# Changing a minibinder against the ribonuclease P protein

The target was the protein component of bacterial ribonuclease P.

Target sequence: MGSYSFPKTERLLKRADFLKLSRSGRTKQTRYFIAAMLGSETDTTRLGITVSKRVGNAVERNRIKRIVRDYYRLNRDTISGNRDINIIARKYVASLNNREVRDELGKLFKKIVRSDG

Starting binder sequence: SEEETKLLKKLVPALREVLVKMFAEEGVEVEAVHIFVYKKNGEPRALIIVLDKDGKPVLSDVSITLDEAIEFLRKNGVDVEKVLSQ

The predicted pose of the binder on its target:
């Protein structure tokens, strides 16, 4: 397959063509969370949290944010290297109690640690 | 470079808009497009995650360079030079 000989199209690129781009290996996910691990430009590790509005009202979203922050503080030493870590809480997390949220974060962090090679 | 990183960040809103339209044309209603700009070996890249209306990742773990972002936007009708001049 020649790299630059393909007919050019004026239509929007299809999803399939976009999926041919490089996989980063920088995301890990469970049913409840997605983690994006970004290379650090600093000598510190920082946490970003995004909670889907479909999780619920502000009280419910803040519950999830607090649990994620607390879990990170207690478990940040298990993650090697300096990284900016962005955790996206998917809508399904709304159905979980606090213990279940922590358990699911444990599963997510385990995936992150194993991928550090 | 820092300048290339700033350029890629300027393209993020256009990338989001095009991705929403692209998935809509395939019958996929997008809940969110998350784009994170970072560096790998000194070169800026954008990590892209697209979630459908059910919160399912329909695109994840995709990382593109500044050049790839420019090419994608141009192929989708975006005047990249105009976006970058703002």
């Amino acid at each position: 397959m020649g790299s630059y000989s393909f007919p050019k199209t004026e239509r929007l690129l299809k999803r399939a063509d976009f999926l041919k781009l490089s996989r980063s290996g920088r995301t890990k996910q469970t049913r409840y969370f997605i983690a994006a691990m970004l290379g650090s430009e600093t000598d510190t590790t920082r946490l970003g949290i995004t909670v889907s509005k479909r999780v619920g009202n502000a009280v419910e979203r803040n519950r999830i944010k607090r649990i994620v922050r607390d879990y990170y503080r207690l478990n940040r030493d298990t993650i090697s290297g300096n990284r900016d870590i962005n955790i996206i809480a998917r809508k399904y997390v709304a159905s979980l109690n606090n213990r279940e949220v922590r358990d699911e974060l444990g599963k997510l962090f385990k995936k992150i640690v194993r991928s550090d090679g | 470079s820092e300048e290339e990183t700033k350029l890629l960040k300027k393209l993020v809103p256009a990338l989001r808009e095009v991705l929403v339209k692209m998935f809509a044309e395939e019958g996929v209603e997008v809940e969110a497009v998350h784009i994170f700009v970072y560096k790998k070996n000194g070169e800026p890249r954008a990590l892209i995650i697209v979630l459908d209306k059910d919160g399912k990742p329909v695109l994840s773990d995709v990382s593109i360079t500044l050049d790839e972002a420019i090419e994608f936007l141009r192929k989708n009708g975006v005047d990249v030079e105009k976006v970058l001049s703002q």

All structures and binding effects here are model predictions, and experiments might show something different.

1. The Y38->P + E68->D mutant was predicted to bind less tightly than the starting design, the first reference. In the binder's first strand, Y38 had hydrogen-bonded to target R26. Proline lay against target L38 and D84, but cannot make that bond and suits strands poorly. This probably outweighed the new salt bridge from D68, in the second helix, to target R23.

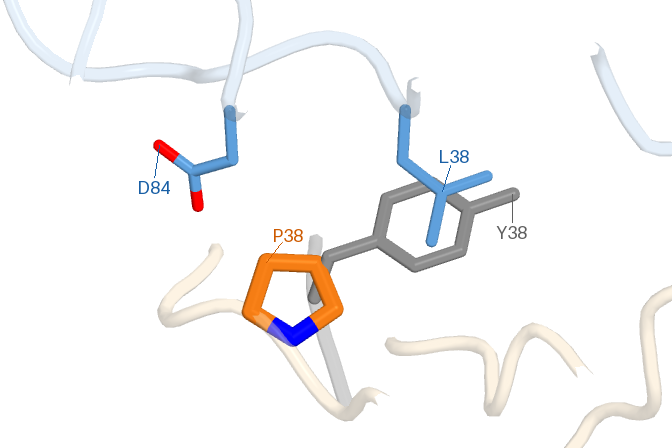
Y38->P near target L38 and D84, with the old binder laid onto the new pose; close-ups show old side chains in gray, new ones in orange and target residues in blue. These views use one predicted model apiece and draw its polar contacts as dashes; the description keeps to bonds found in a majority of the models.

2. With L47->S + I48->V, the binder's predicted hold loosened. These second-strand residues had covered target T27, A36 and L38 (from L47) and F18 (from I48). The mutant could not be placed reliably, but smaller side chains would plausibly bury less of this largely nonpolar surface.

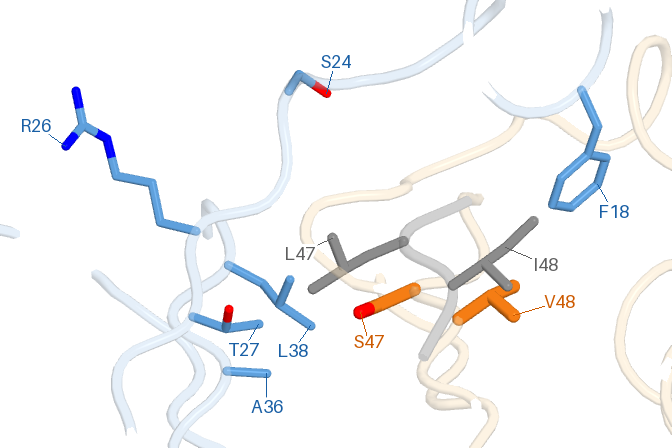
L47->S + I48->V with target F18, T27, A36 and L38.

3. The computed outcome of E31->G + L47->Y was a large loss in target engagement. Glycine removed a first-strand side chain that had hydrogen-bonded to target S52 and rested against R54, while tyrosine added bulk at position 47. With the pose uncertain, neither change could be singled out.

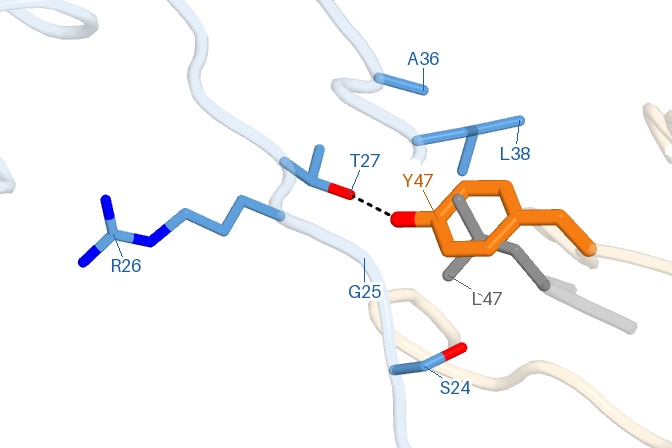
L47->Y with target T27, A36 and L38.

4. Next came E25->D + S63->H, which gave a looser binder in the prediction. E25, in the first helix, had made no lasting contact. S63, in the third strand, had paired its backbone with target S22 and sat against S24. Histidine may have crowded that pairing, though there was no trustworthy pose to show it.

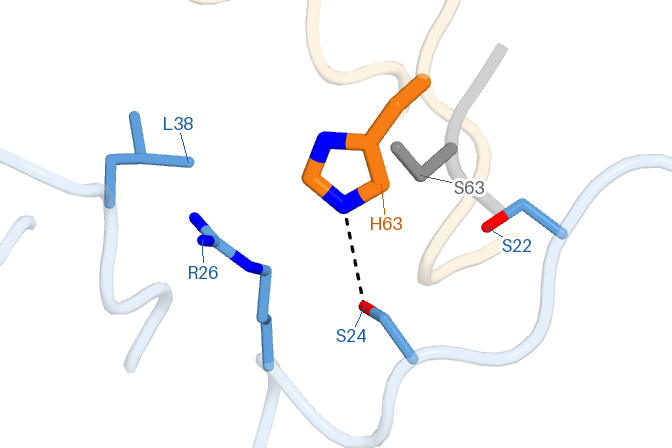
S63->H with target S22 and S24.

5. The D61->M + F72->L mutant was predicted to bind far less tightly than the reference, and its placement was unclear. The binder's loop residue D61 had hydrogen-bonded to target S24 and the backbone of G25, R26 and T27, a network methionine's side chain cannot reproduce. Leucine also replaced the second-helix ring that had lain against target L13 and F18.

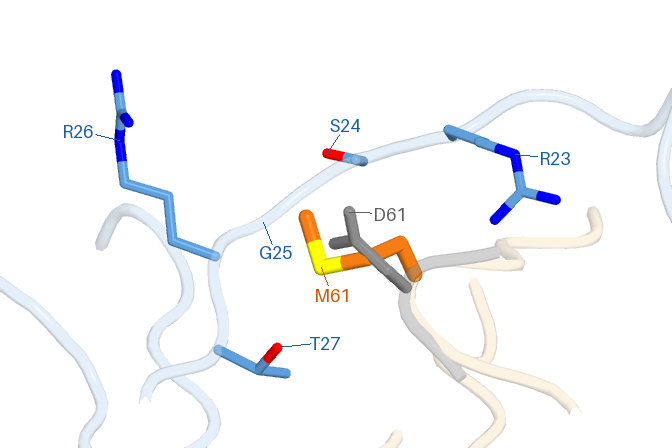
D61->M beside target residues R23 to T27.

6. With E25->K + D61->L + S63->Q + F72->Y, the modelled hold loosened greatly. Again a nonpolar side chain replaced D61, which suggested that its hydrogen bonds mattered. Four simultaneous changes and an unresolved pose left that an inference.

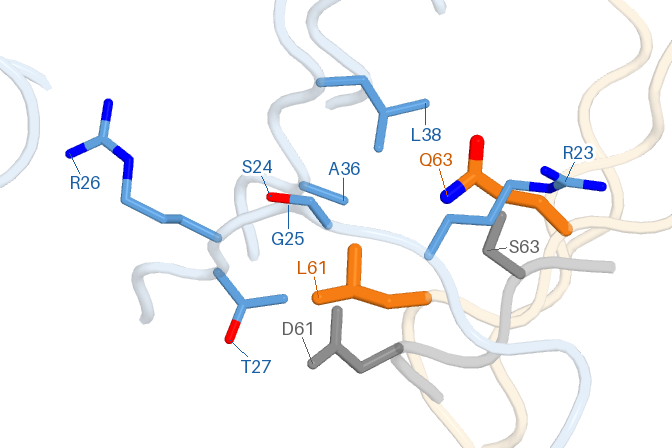
D61->L + S63->Q beside target residues R23 to T27.

7. For E31->M + G55->K, the predicted result was a large loss, with no dependable pose. Methionine gave up E31's charge and its hydrogen bond to target S52. The binder's loop residue G55 had bonded through its backbone to target R90, so lysine there may have brought unwelcome positive charge near R90 and K91.

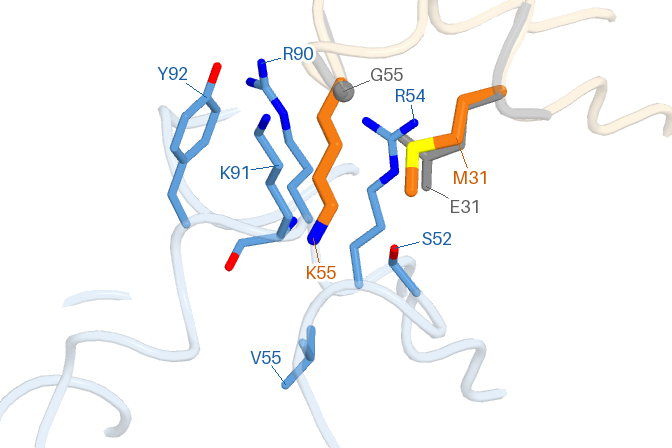
E31->M + G55->K near target S52, R54, R90 and K91, with the mutant laid onto the earlier pose.

8. Combining L47->Y + I48->V + G55->A + F72->Y produced a binder computed to be looser than the reference. Y47 found room, hydrogen-bonding to target T27, and A55 kept the backbone bond to R90. However, V48 only grazed target F18, Y72 lost target L13, and binder F36 came away from target A36 and L38. Thinner hydrophobic packing was a plausible cause.

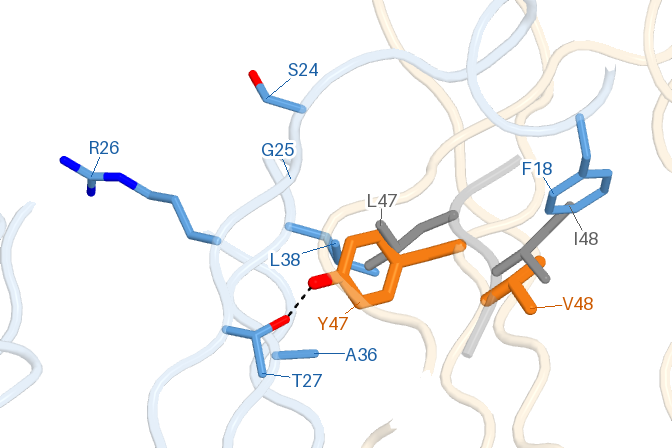
L47->Y + I48->V with target F18, T27, A36 and L38.

9. The H34->Y + K40->E mutant was predicted to bind more tightly, and it became the reference. Both changes lay in the first strand. Tyrosine covered target T50 and I88, as histidine had, with a larger ring. K40 had only brushed the like-charged target R26, whereas E40 formed a salt bridge with it. Either change could have helped.

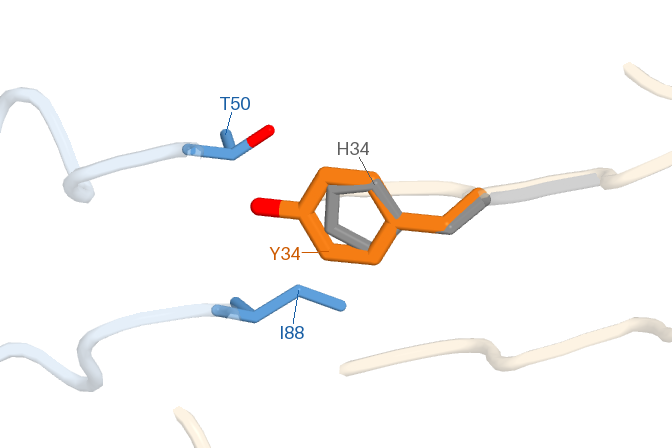
H34->Y with target T50 and I88.

10. With K56->E + V62->S, the predicted hold tightened, and both changes were carried forward. In the binder's loop, K56 had made little contact with target R90, but E56 formed a salt bridge with it and hydrogen-bonded to Y92. In the third strand, position 62 traded packing against target F18 for a hydrogen bond to the backbone of target L19. The binder also shifted, further blurring the credit.

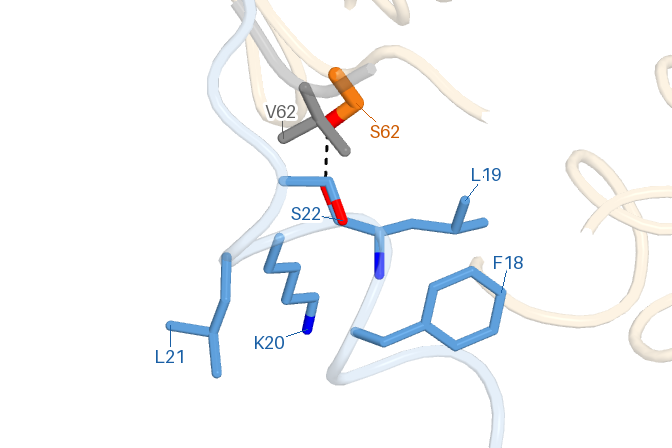
V62->S beside target residues F18 to S22.

11. The modelled effect of L19->E + L47->K was a large loss. E19, in the binder's first helix, gained a salt bridge to target R15, and K47 hydrogen-bonded to target T27 and the G25 backbone. But the binder's E40 lost its bridge to target R26. Burying charges where leucines had been, one of them a lysine near R26, probably cost more than the new bonds repaid.

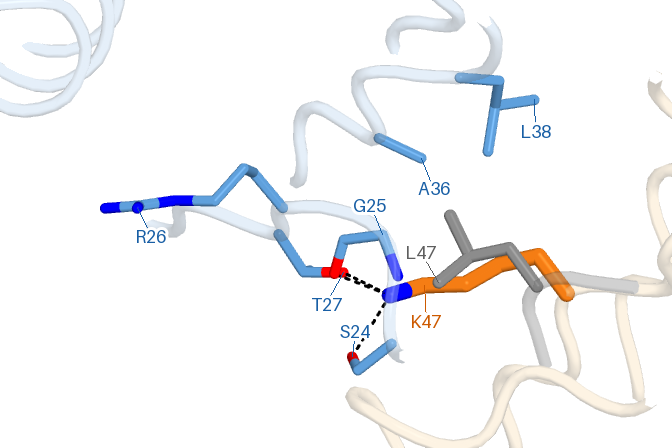
L47->K with target G25, R26, T27 and L38.

12. The K21->E + E25->D + T65->S + E68->S mutant was a tighter binder in the prediction and became the reference. Previously without steady contacts, the first helix's positions 21 and 25 now reached target L12, E21 only faintly. S65 stayed clear of the target, and S68 skimmed target L21. The gain may have come from a shifted pose that brought binder L19 and M22 onto target F18. E25->D had also been in mutant 4, so it was no guarantee of improvement.

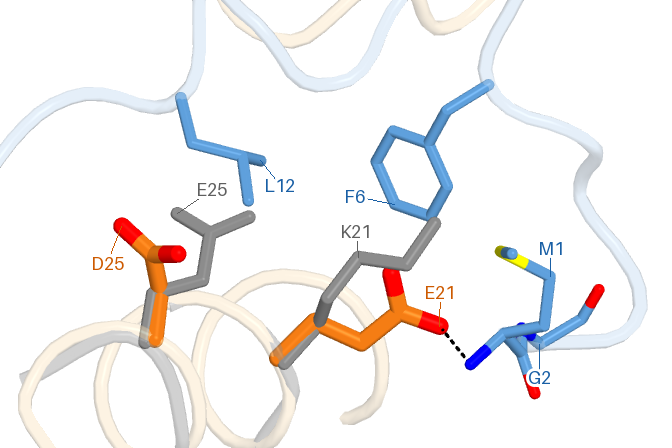
K21->E + E25->D near target F6 and L12, with the old binder laid onto the new pose.

13. The E26->Q + D61->K mutant was expected to bind far less tightly than the reference. In the first helix, E26 had held target R15 by a salt bridge and a bond to its backbone, while D61 had gripped the backbone of target G25 to T27. Neither replacement kept a steady contact, and the binder moved. Removing two acidic anchors from a basic surface was the likely cause.

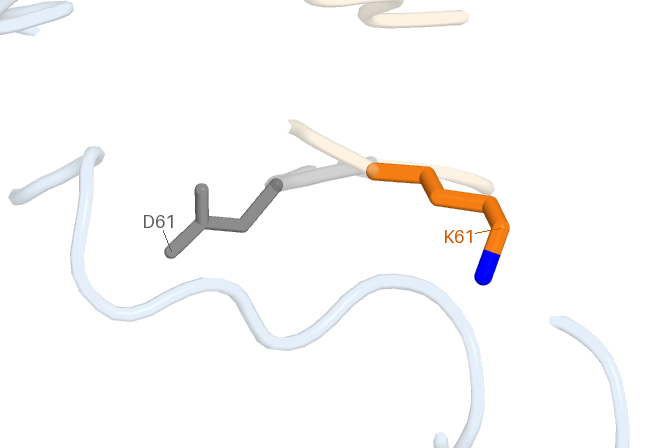
D61->K, with the old binder laid onto the new pose and no target residue close enough to draw.

14. With P13->N + L51->F, the predicted hold was essentially unchanged, and the reference stayed. Position 13, in the first helix, remained out of contact. In the second strand, F51 packed against target I34, which leucine had scarcely reached. The loss of backbone bonds from binder D54 and G55 to target Y92 and R90 may have offset this.

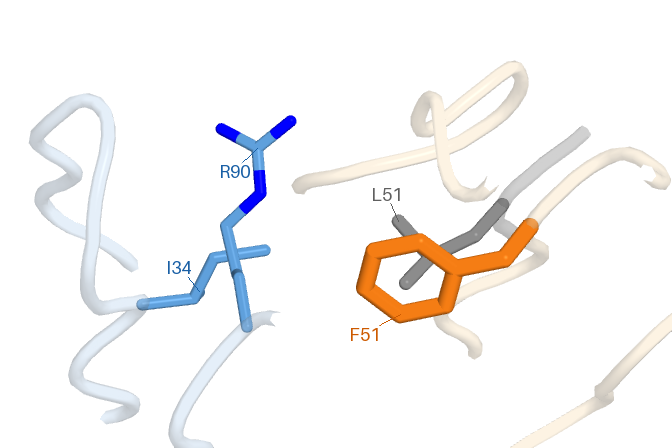
L51->F with target I34 and R90.

15. The outcome of E56->R + V83->H was a predicted loss. Arginine gave up the salt bridge to target R90 and the hydrogen bond to Y92, consistent with a preference for acid here. In the third helix, histidine also lost valine's packing against target Y4, so the blame could have been shared.

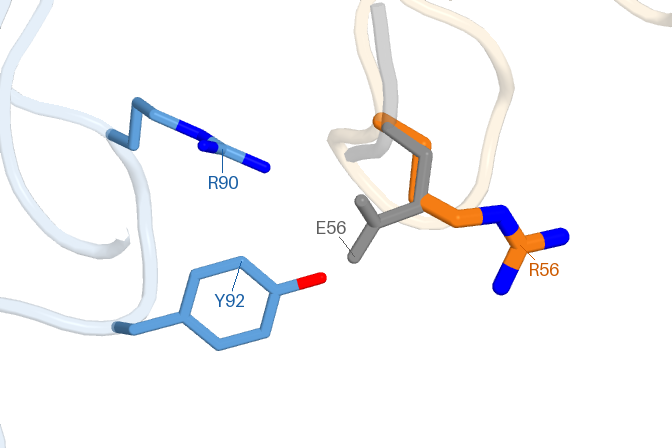
E56->R with target R90 and Y92.

16. The E31->D + E40->K mutant was modelled as a looser binder than the reference. The shorter D31 kept the salt bridge to target R54. Restoring lysine at position 40, however, erased the bridges to target R23 and R26, making it the likelier culprit.

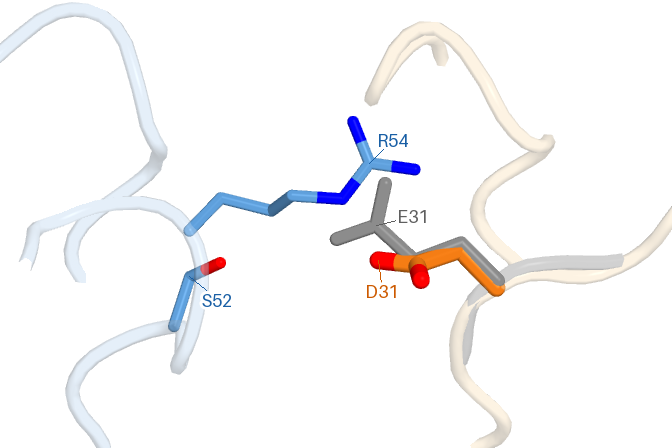
E31->D with target S52 and R54.

The best design was mutant 12, predicted with a confident interface to bind far better than the start. It carried K21->E + E25->D + H34->Y + K40->E + K56->E + V62->S + T65->S + E68->S.

Final binder sequence: SEEETKLLKKLVPALREVLVEMFADEGVEVEAVYIFVYKENGEPRALIIVLDKDGEPVLSDSSISLDSAIEFLRKNGVDVEKVLSQ

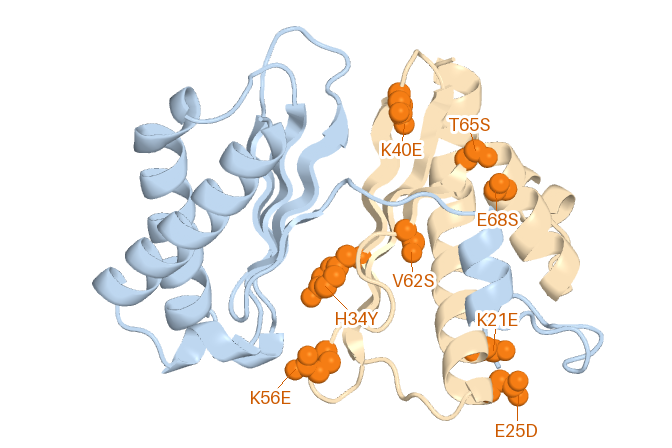
The final complex, with the target in pale blue, the binder in pale orange and side chains that differ from the start as orange spheres.

Since every mutant combined changes, the lessons for single positions are inferences. The predictions favored acidic binder residues facing the target's arginines: E26 at R15, an acid at position 31 for R54, E40 at R23 and R26, and E56 at R90. They also favored D61 against the backbone of target G25 to T27, as every mutant that replaced it fared far worse.

Between these polar anchors, the predictions favored hydrophobic and aromatic packing. Binder L19, M22, I48, L59 and F72 surrounded target F18, while Y34, F36, Y38 and L47 covered the target's sheet around L38, T50 and I88. Small serines were retained at binder positions 62 and 63.

The changes to avoid, by these predictions, were positive charge at binder positions 40, 55, 56 or 61, charges in place of L19 and L47, smaller side chains at 47 and 48, and proline at 38. An extra salt bridge or hydrogen bond was often not enough when existing contacts were lost with it.